# Side-chain changes in a minibinder against VapC45

The target was the VapC45 PIN like domain-containing protein from Mycobacteriaceae.

Target sequence: MLEVDNVTYVVDENLLRLGAGLVAVPKDTARFGRAPIDDILPLGILDTDWIPIVGRRGWIVITNDRHLRTRPVEAELAIAHKLKVVHLHGKVGGQSAWAQLTRLTARWPAIENQHEKAPEGPWWFSVRSSGTAVMEFAPGTVER

Starting binder sequence: SQQEIEQQSKEVDELLKTIKKNYKGTPRTGRMMLFIMLFLMREGAVLSKKTMRRIMKLLNELAKTDAEVREIRKEIRAALKVVDAAQN

Structure prediction before any mutation:
Amino acid sequence: MLEVDNVTYVVDENLLRLGAGLVAVPKDTARFGRAPIDDILPLGILDTDWIPIVGRRGWIVITNDRHLRTRPVEAELAIAHKLKVVHLHGKVGGQSAWAQLTRLTARWPAIENQHEKAPEGPWWFSVRSSGTAVMEFAPGTVER
Amino acid sequence: SQQEIEQQSKEVDELLKTIKKNYKGTPRTGRMMLFIMLFLMREGAVLSKKTMRRIMKLLNELAKTDAEVREIRKEIRAALKVVDAAQN
Repeated sequence: MLEVDNVTYVVDENLLRLGAGLVAVPKDTARFGRAPIDDILPLGILDTDWIPIVGRRGWIVITNDRHLRTRPVEAELAIAHKLKVVHLHGKVGGQSAWAQLTRLTARWPAIENQHEKAPEGPWWFSVRSSGTAVMEFAPGTVER
Repeated sequence: SQQEIEQQSKEVDELLKTIKKNYKGTPRTGRMMLFIMLFLMREGAVLSKKTMRRIMKLLNELAKTDAEVREIRKEIRAALKVVDAAQN
């Protein structure tokens, strides 16, 4: 049974099928709204509420929400609380769970290396169809 | 539907190529992908028989030298029987 103290990755509620797969196998991955973290990160929790929690806990959030990097309040909170994000960019984030799994697993060693070399945030690790990119939070920037 | 079968089969075929490549370099990651694939199949998958055979072919190859893959293969084989039965 996964305990809160052993959590490394938390998966956004929007990644329903991929999140179910990730929590079943990696011994350190949990989902928003599910045990063991459902009391901490309930379903429907606002971004402004979970960002300080996840950042303070040192957890890495896996999400497909591209706006999180640039929305002024959320991005400033992410910087202040040293949030670490694995983002499924564009085609990867909008694809089926099979396609998401393919790209995420292909990049998983790079994700682990990013966490090892930068155990504290803030950072934004973008998983893309053609590779990866490490980015900074940019409050107020309009993304295309 | 037949369109769903074709689309998911295409995606899983691509996943299998990625698993084989990653397993060759990083067996731990390859095994993780197989378990996640198992979970996605259990939540509801529609696959062509050709893709199901490709899944088993890869598992048989990896299981020759990997006891953990042998255990995963048992679960995936059972899941494939359920997928096949639901489509017939």

All structures and binding outcomes described here were computed predictions, and none was measured.

## Around the target's Glu112, Arg17 and Thr105

Round 1 put isoleucine in place of the binder's Arg28, a helix 2 residue that formed a salt bridge with the target's Glu112. With this change, the predicted complex was weaker than the starting one. The variant could not be placed reliably on the target, but isoleucine carries no charge, so losing the charge pair was the likely cost.

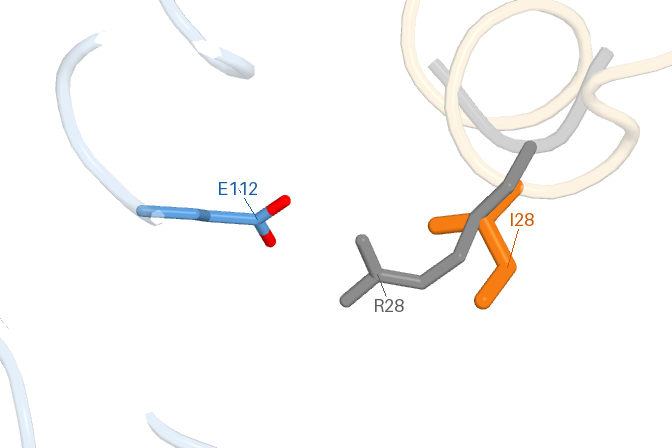
Isoleucine (orange) in place of Arg28 (gray), overlaid on the earlier design's pose, with the target's Glu112 (blue). Here and below, any dashes link polar atoms that lie close in one sampled model; the discussion ignores those that don't recur across predictions.

Round 2 tried methionine in place of Glu43, which lay in helix 2 and grazed the target's Arg17 and Ala20. Predicted binding was lower than for the starting design, which remained the best so far. Again no dependable arrangement emerged. Glutamate's negative charge may have been useful beside the positive Arg17.

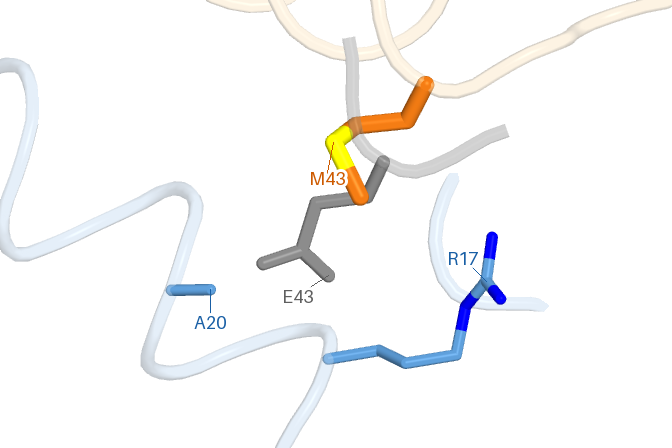
Methionine in place of Glu43, with the target's Arg17 and Ala20.

Round 3 put valine in place of Asn22, a helix 1 residue hydrogen-bonded to the backbone of the target's Thr105. Predicted binding went up sharply, and this became the best design so far. Val22 rested against Thr105, while the binder's Thr26 and Thr29 gained contact with the target's Pro109. A compact nonpolar group probably let this region settle closer, outweighing a hydrogen bond that had to compete with water.

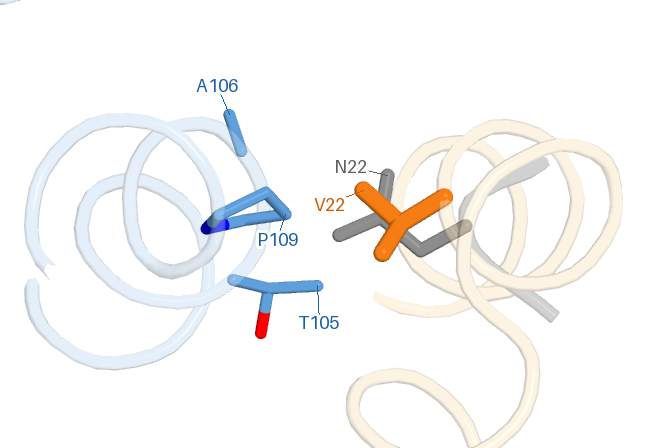
Valine in place of Asn22, with the target's Thr105, Ala106 and Pro109.

Round 4 tested phenylalanine in place of Ala45, a loop residue in faint contact with the target's Trp98. Against the Val22 design, it was predicted to make a much poorer binder and was dropped. The ring reached the target's Arg17 and Trp98, but the binder's Gln8 lost its hold on Trp98, and Thr26 left Pro109. The added bulk seemed to disturb existing contacts.

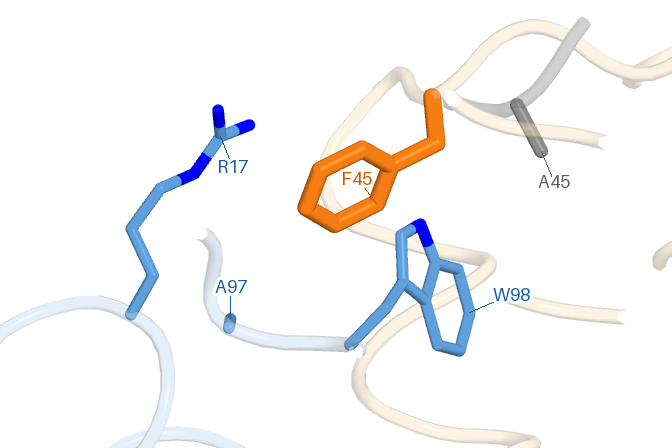
Phenylalanine in place of Ala45, with the target's Arg17, Ala97 and Trp98.

Round 5 put tyrosine in place of Ile19, which sat in helix 1 and only brushed the target's Thr105. This was a large loss for predicted binding, so Ile19 stayed. Tyrosine engaged Thr105 no better, and a distant salt bridge between the binder's Glu43 and the target's Arg17 disappeared. The larger ring may have upset the binder's own packing.

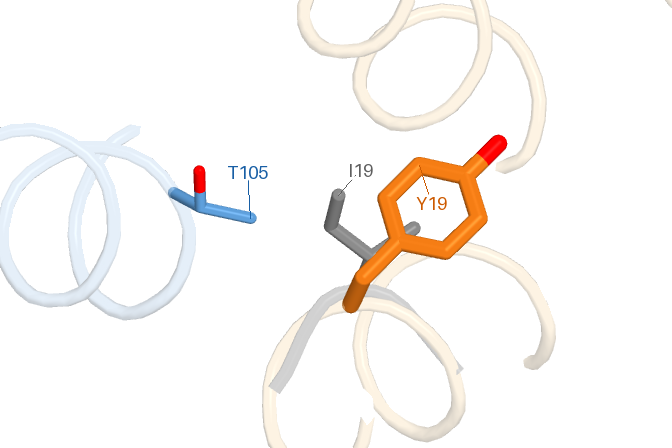
Tyrosine in place of Ile19, with the target's Thr105.

## The target's Gly21 patch and Trp98

Round 6 tried serine in place of Phe39, whose ring extended from helix 2 across the target's Ala20, Gly21 and Ala24. In the prediction, the variant performed far worse than the best design so far and was set aside. Serine hydrogen-bonded to the Ala20 backbone and touched Gly21, but no longer covered Ala24. Such small target residues leave a shallow surface that probably suited a flat ring better than a short polar group.

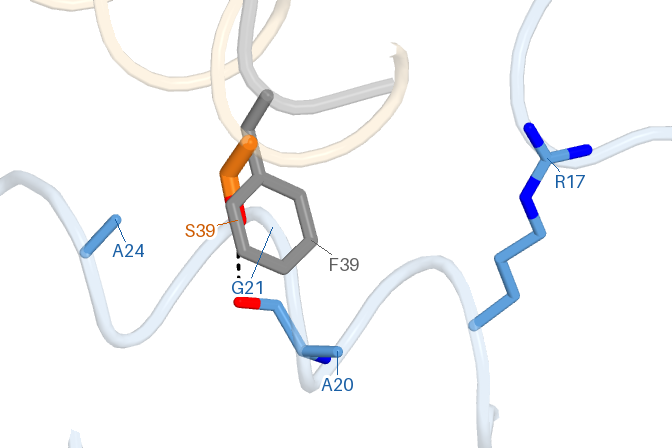
Serine in place of Phe39, with the target's Arg17, Ala20, Gly21 and Ala24.

Round 7 put phenylalanine in place of Leu40. This helix 2 leucine lay against the target's Arg17, Ala97 and Trp98, with a backbone hydrogen bond to Arg17. When phenylalanine was introduced, the modelled complex was tighter, and Phe40 was carried forward with Val22. It kept those contacts and added the target's Leu18 and Leu101. Nearby, the binder's Phe35 and Ile36 reached the target's Ala24 and Leu22, respectively. The ring apparently filled a hydrophobic hollow more completely, enough to offset the binder's Arg28 now lying near the target's similarly charged Lys27.

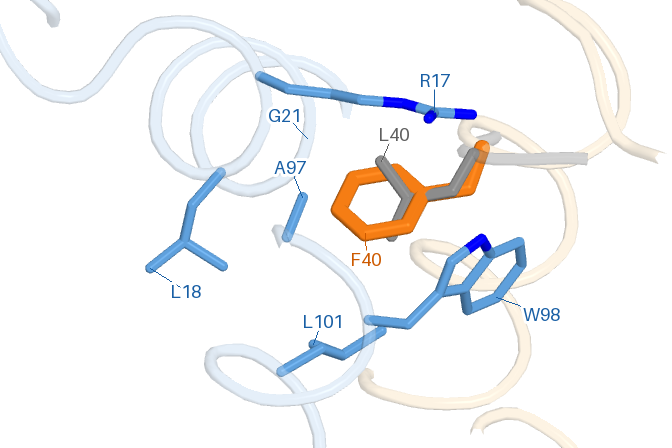
Phenylalanine in place of Leu40, with the target's Arg17, Leu18, Ala97, Trp98 and Leu101.

Round 8 tested glutamate in place of Gln8, a helix 1 residue that leaned on the target's Trp98 and hydrogen-bonded to it. Predicted binding held about steady, and Gln8 was retained. Glutamate made the same contacts, suggesting that shape and a hydrogen-bond acceptor mattered more here than charge.

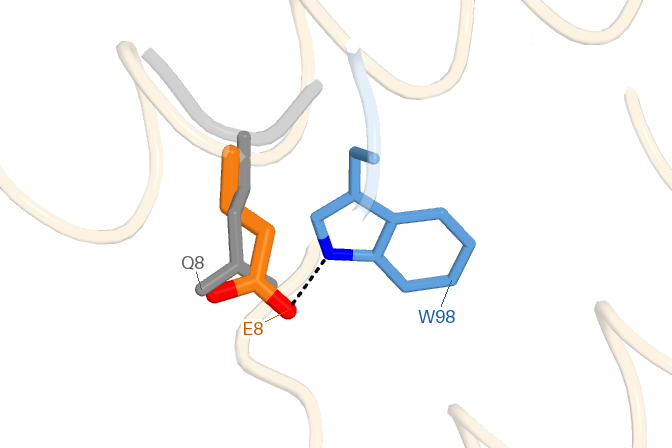
Glutamate in place of Gln8, with the target's Trp98.

Round 9 put isoleucine in place of Met37, which met the target's Trp98 from helix 2. Computed binding fell steeply against the best design so far, so methionine stayed. Isoleucine scarcely reached Trp98, and the binder's Phe40 lost the target's Leu18. Although both side chains are hydrophobic, the shorter, branched isoleucine probably lacked methionine's reach and flexibility.

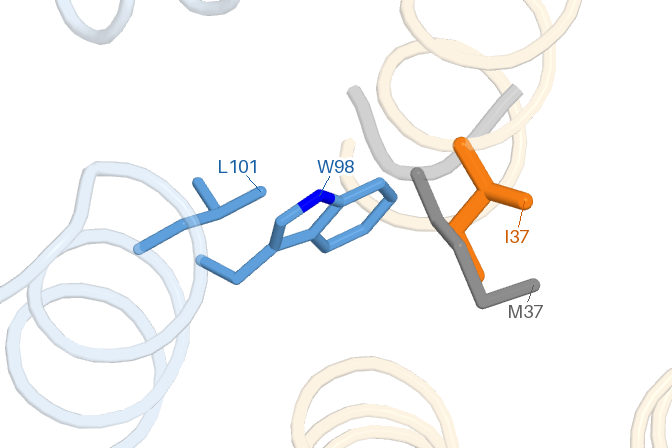
Isoleucine in place of Met37, with the target's Trp98 and Leu101.

Round 10 tried isoleucine in place of Phe40, whose ring sat among the target's Arg17, Leu18, Ala97, Trp98 and Leu101. The change was predicted to leave a far poorer binder and was not kept. The backbone hydrogen bond survived, but packing against Arg17 and Leu18 did not, and the binder's Phe35 and Phe39 also lost some contact. Isoleucine seemed too short to span the hollow.

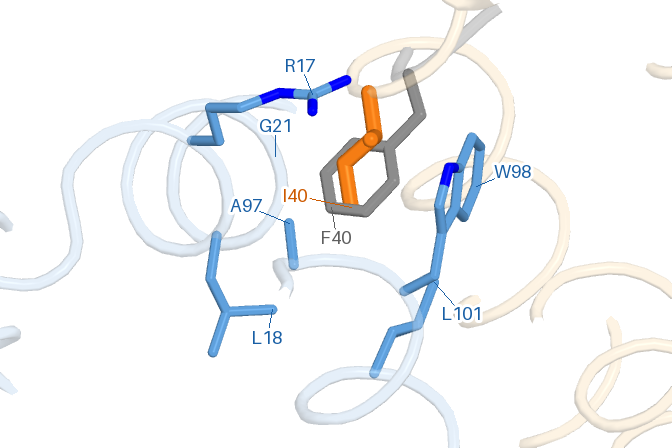
Isoleucine in place of Phe40, with the target's Arg17, Leu18, Ala97, Trp98 and Leu101.

Round 11 put leucine in place of Phe39, the ring covering the target's Ala20, Gly21 and Ala24. It was a heavy loss for predicted binding, and Phe39 remained. Leucine only skimmed the target's Gly21, Ala24 and Val25. Hydrophobicity alone appeared insufficient, perhaps because a forked side chain could not lie flat on this patch.

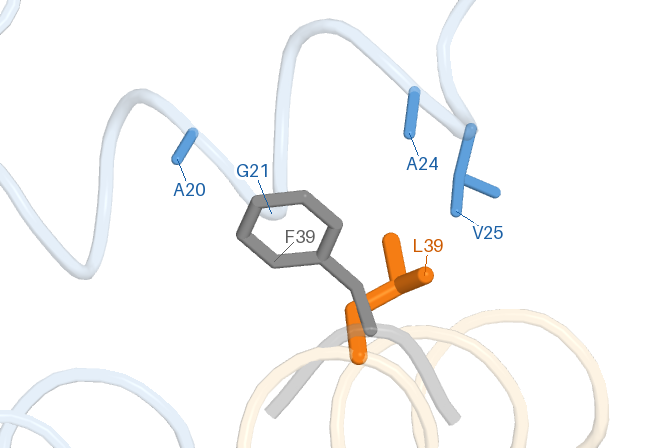
Leucine in place of Phe39, with the target's Ala20, Gly21, Ala24 and Val25.

Round 12 tested glycine in place of Phe40, which bridged from the target's Arg17 and Leu18 to Ala97, Trp98 and Leu101. The modelled variant performed far worse than the best design so far and was discarded. Its position on the target was too uncertain for contacts to be read. Glycine presumably left the hollow empty, and its flexibility may also have loosened helix 2.

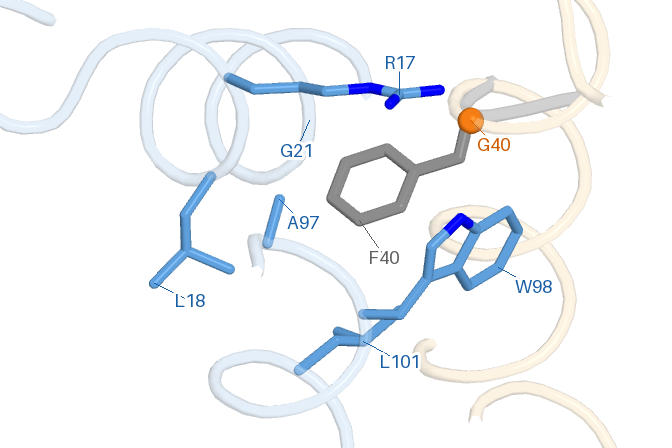
Glycine in place of Phe40, overlaid on the earlier design's pose, with the target's Arg17, Leu18, Ala97, Trp98 and Leu101.

## The binder's helix 1 along the target's threonines

Round 13 put methionine in place of Thr18, which nestled against the target's Thr102, Thr105 and Ala106. With methionine, the predicted complex was weaker, so Thr18 stayed. Contact with Thr102 and Ala106 persisted, but Thr105 was lost. The compact threonine probably fitted this space better than a long chain.

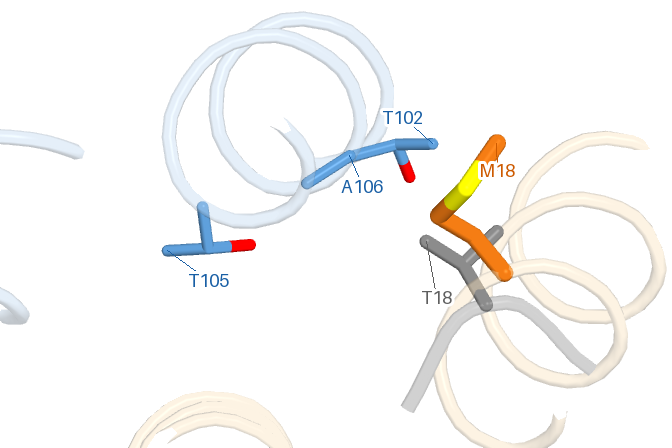
Methionine in place of Thr18, with the target's Thr102, Thr105 and Ala106.

Round 14 again tried tyrosine in place of Ile19, now with Phe40 present and the isoleucine still only grazing the target's Thr105. Predicted binding was much lower, and the change was dropped. Tyrosine found no consistent partner, while the binder's Thr18, Met33 and Phe35 lost the target's Thr105, Trp108 and Ala24, respectively. Its own contacts explained little, but both tyrosine variants hinted that Ile19 helped position the binder's helices.

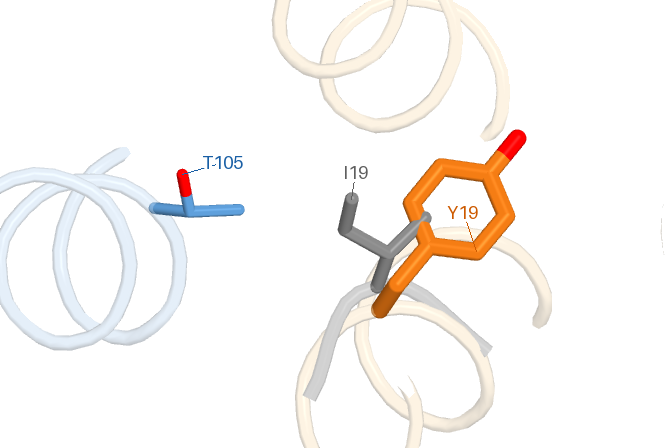
Tyrosine in place of Ile19, with the target's Thr105.

Round 15 put threonine in place of Leu15, which pressed against the target's Trp98, Leu101 and Thr102. Computed binding dropped far below that of the best design so far, and leucine was retained. Threonine hydrogen-bonded to Thr102 but gave up the packing, and the binder's Gln8, Thr18 and Val22 all lost interactions. Leucine likely served as a hydrophobic anchor for much of helix 1.

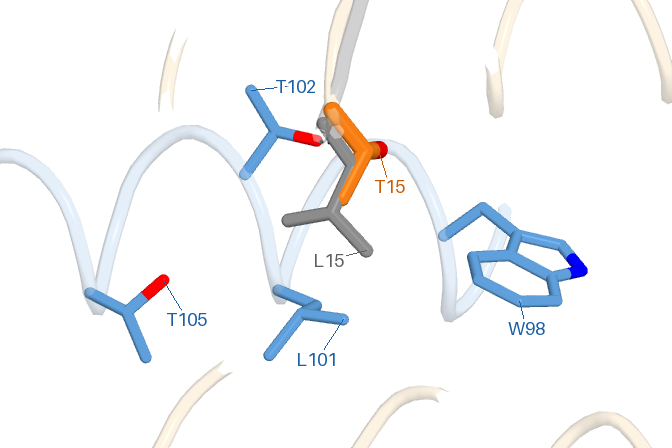
Threonine in place of Leu15, with the target's Trp98, Leu101, Thr102 and Thr105.

## The hydrophobic face of the binder's helix 2

Round 16 tested tryptophan in place of Phe40, in the hollow lined by the target's Arg17, Leu18, Ala97, Trp98 and Leu101. It was predicted to make a much poorer binder, so Phe40 stayed. Tryptophan kept all those partners and added a hydrogen bond to the Arg17 backbone, although the binder's Phe35 lost the target's Ala24. These contacts did not explain so large a drop, but the bigger ring may have strained the fit.

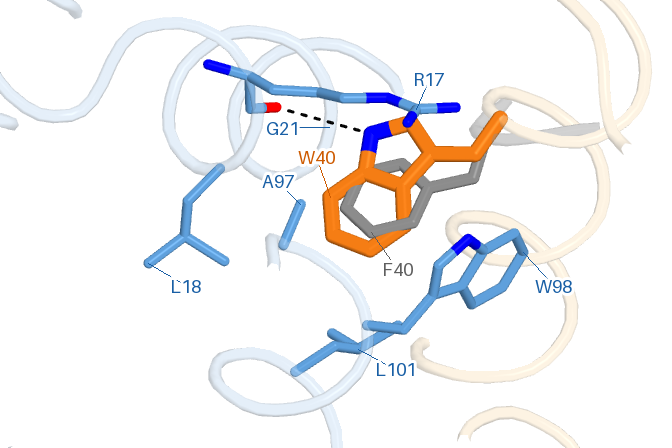
Tryptophan in place of Phe40, with the target's Arg17, Leu18, Ala97, Trp98 and Leu101.

Round 17 put valine in place of Phe39, which spanned the target's Ala20, Gly21 and Ala24. This was a loss for predicted binding and was not adopted. Valine touched only Gly21, again suggesting that the patch needed a broad ring. The contacts left unclear why it cost less than leucine had.

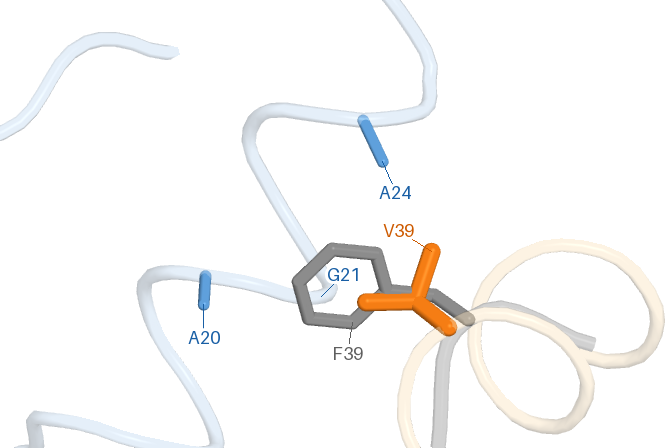
Valine in place of Phe39, with the target's Ala20, Gly21 and Ala24.

Round 18 tried phenylalanine in place of Ile36, which was tucked among the target's Gly21, Leu22, Val25 and Leu101. In the prediction, the variant fared far worse than the best design so far and was rejected. The ring kept those neighbors and added the target's Pro26 and Thr105, but the binder's Thr26 and Phe35 parted from Pro109 and Ala24. The extra volume may have wedged the surfaces apart.

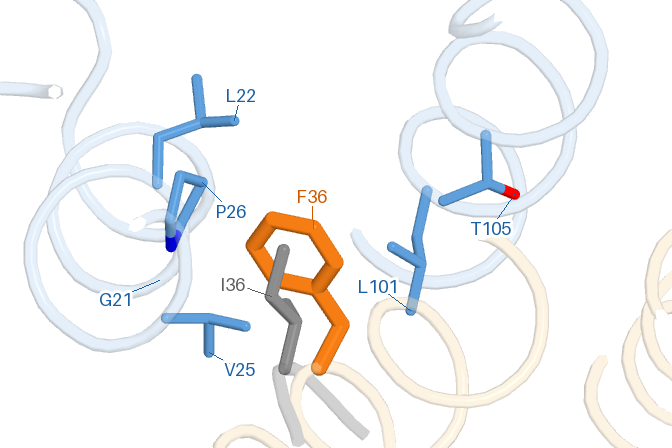
Phenylalanine in place of Ile36, with the target's Gly21, Leu22, Val25, Pro26, Leu101 and Thr105.

## The whole interface

The best design overall carried valine in place of Asn22 and phenylalanine in place of Leu40. It was predicted to bind far better than the start, and its interface was modelled with confidence.

Final binder sequence: SQQEIEQQSKEVDELLKTIKKVYKGTPRTGRMMLFIMLFFMREGAVLSKKTMRRIMKLLNELAKTDAEVREIRKEIRAALKVVDAAQN

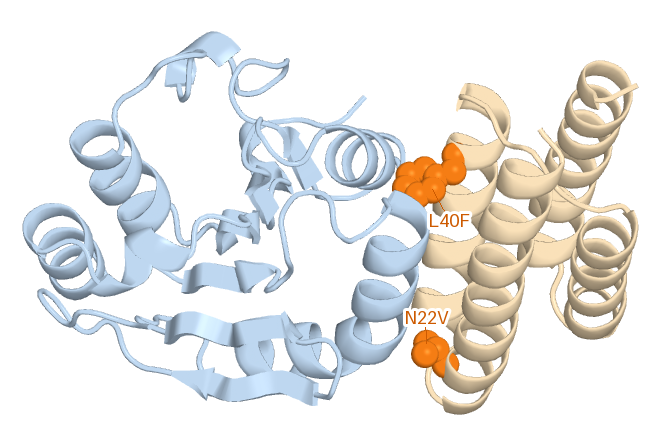
The final complex, with the target in pale blue, the binder in pale orange and the changed side chains, Val22 and Phe40, as orange spheres.

The predictions favored closely fitted hydrophobic side chains on both contacting helices. On helix 2, that meant Phe40 in the hollow between the target's Leu18 and Trp98, the flat Phe39 over its Gly21 patch, the compact Ile36 beside its Val25, and the flexible Met37 reaching its Trp98. On helix 1, it meant Leu15 as the likely anchor, the small Thr18 and Val22 along the target's Thr105, and isoleucine over tyrosine at position 19. The binder's charged Arg28 and Glu43 were preferred to the nonpolar replacements tried, while position 8 accepted glutamine or glutamate.

The predictions disfavored trading the packing at binder positions 15 and 39 for a hydrogen bond, shortening the side chains at 37, 39 or 40, and adding bulk at 18, 19, 36 or 45. Even position 40 had an apparent size limit, with phenylalanine preferred to both the smaller side chains and tryptophan.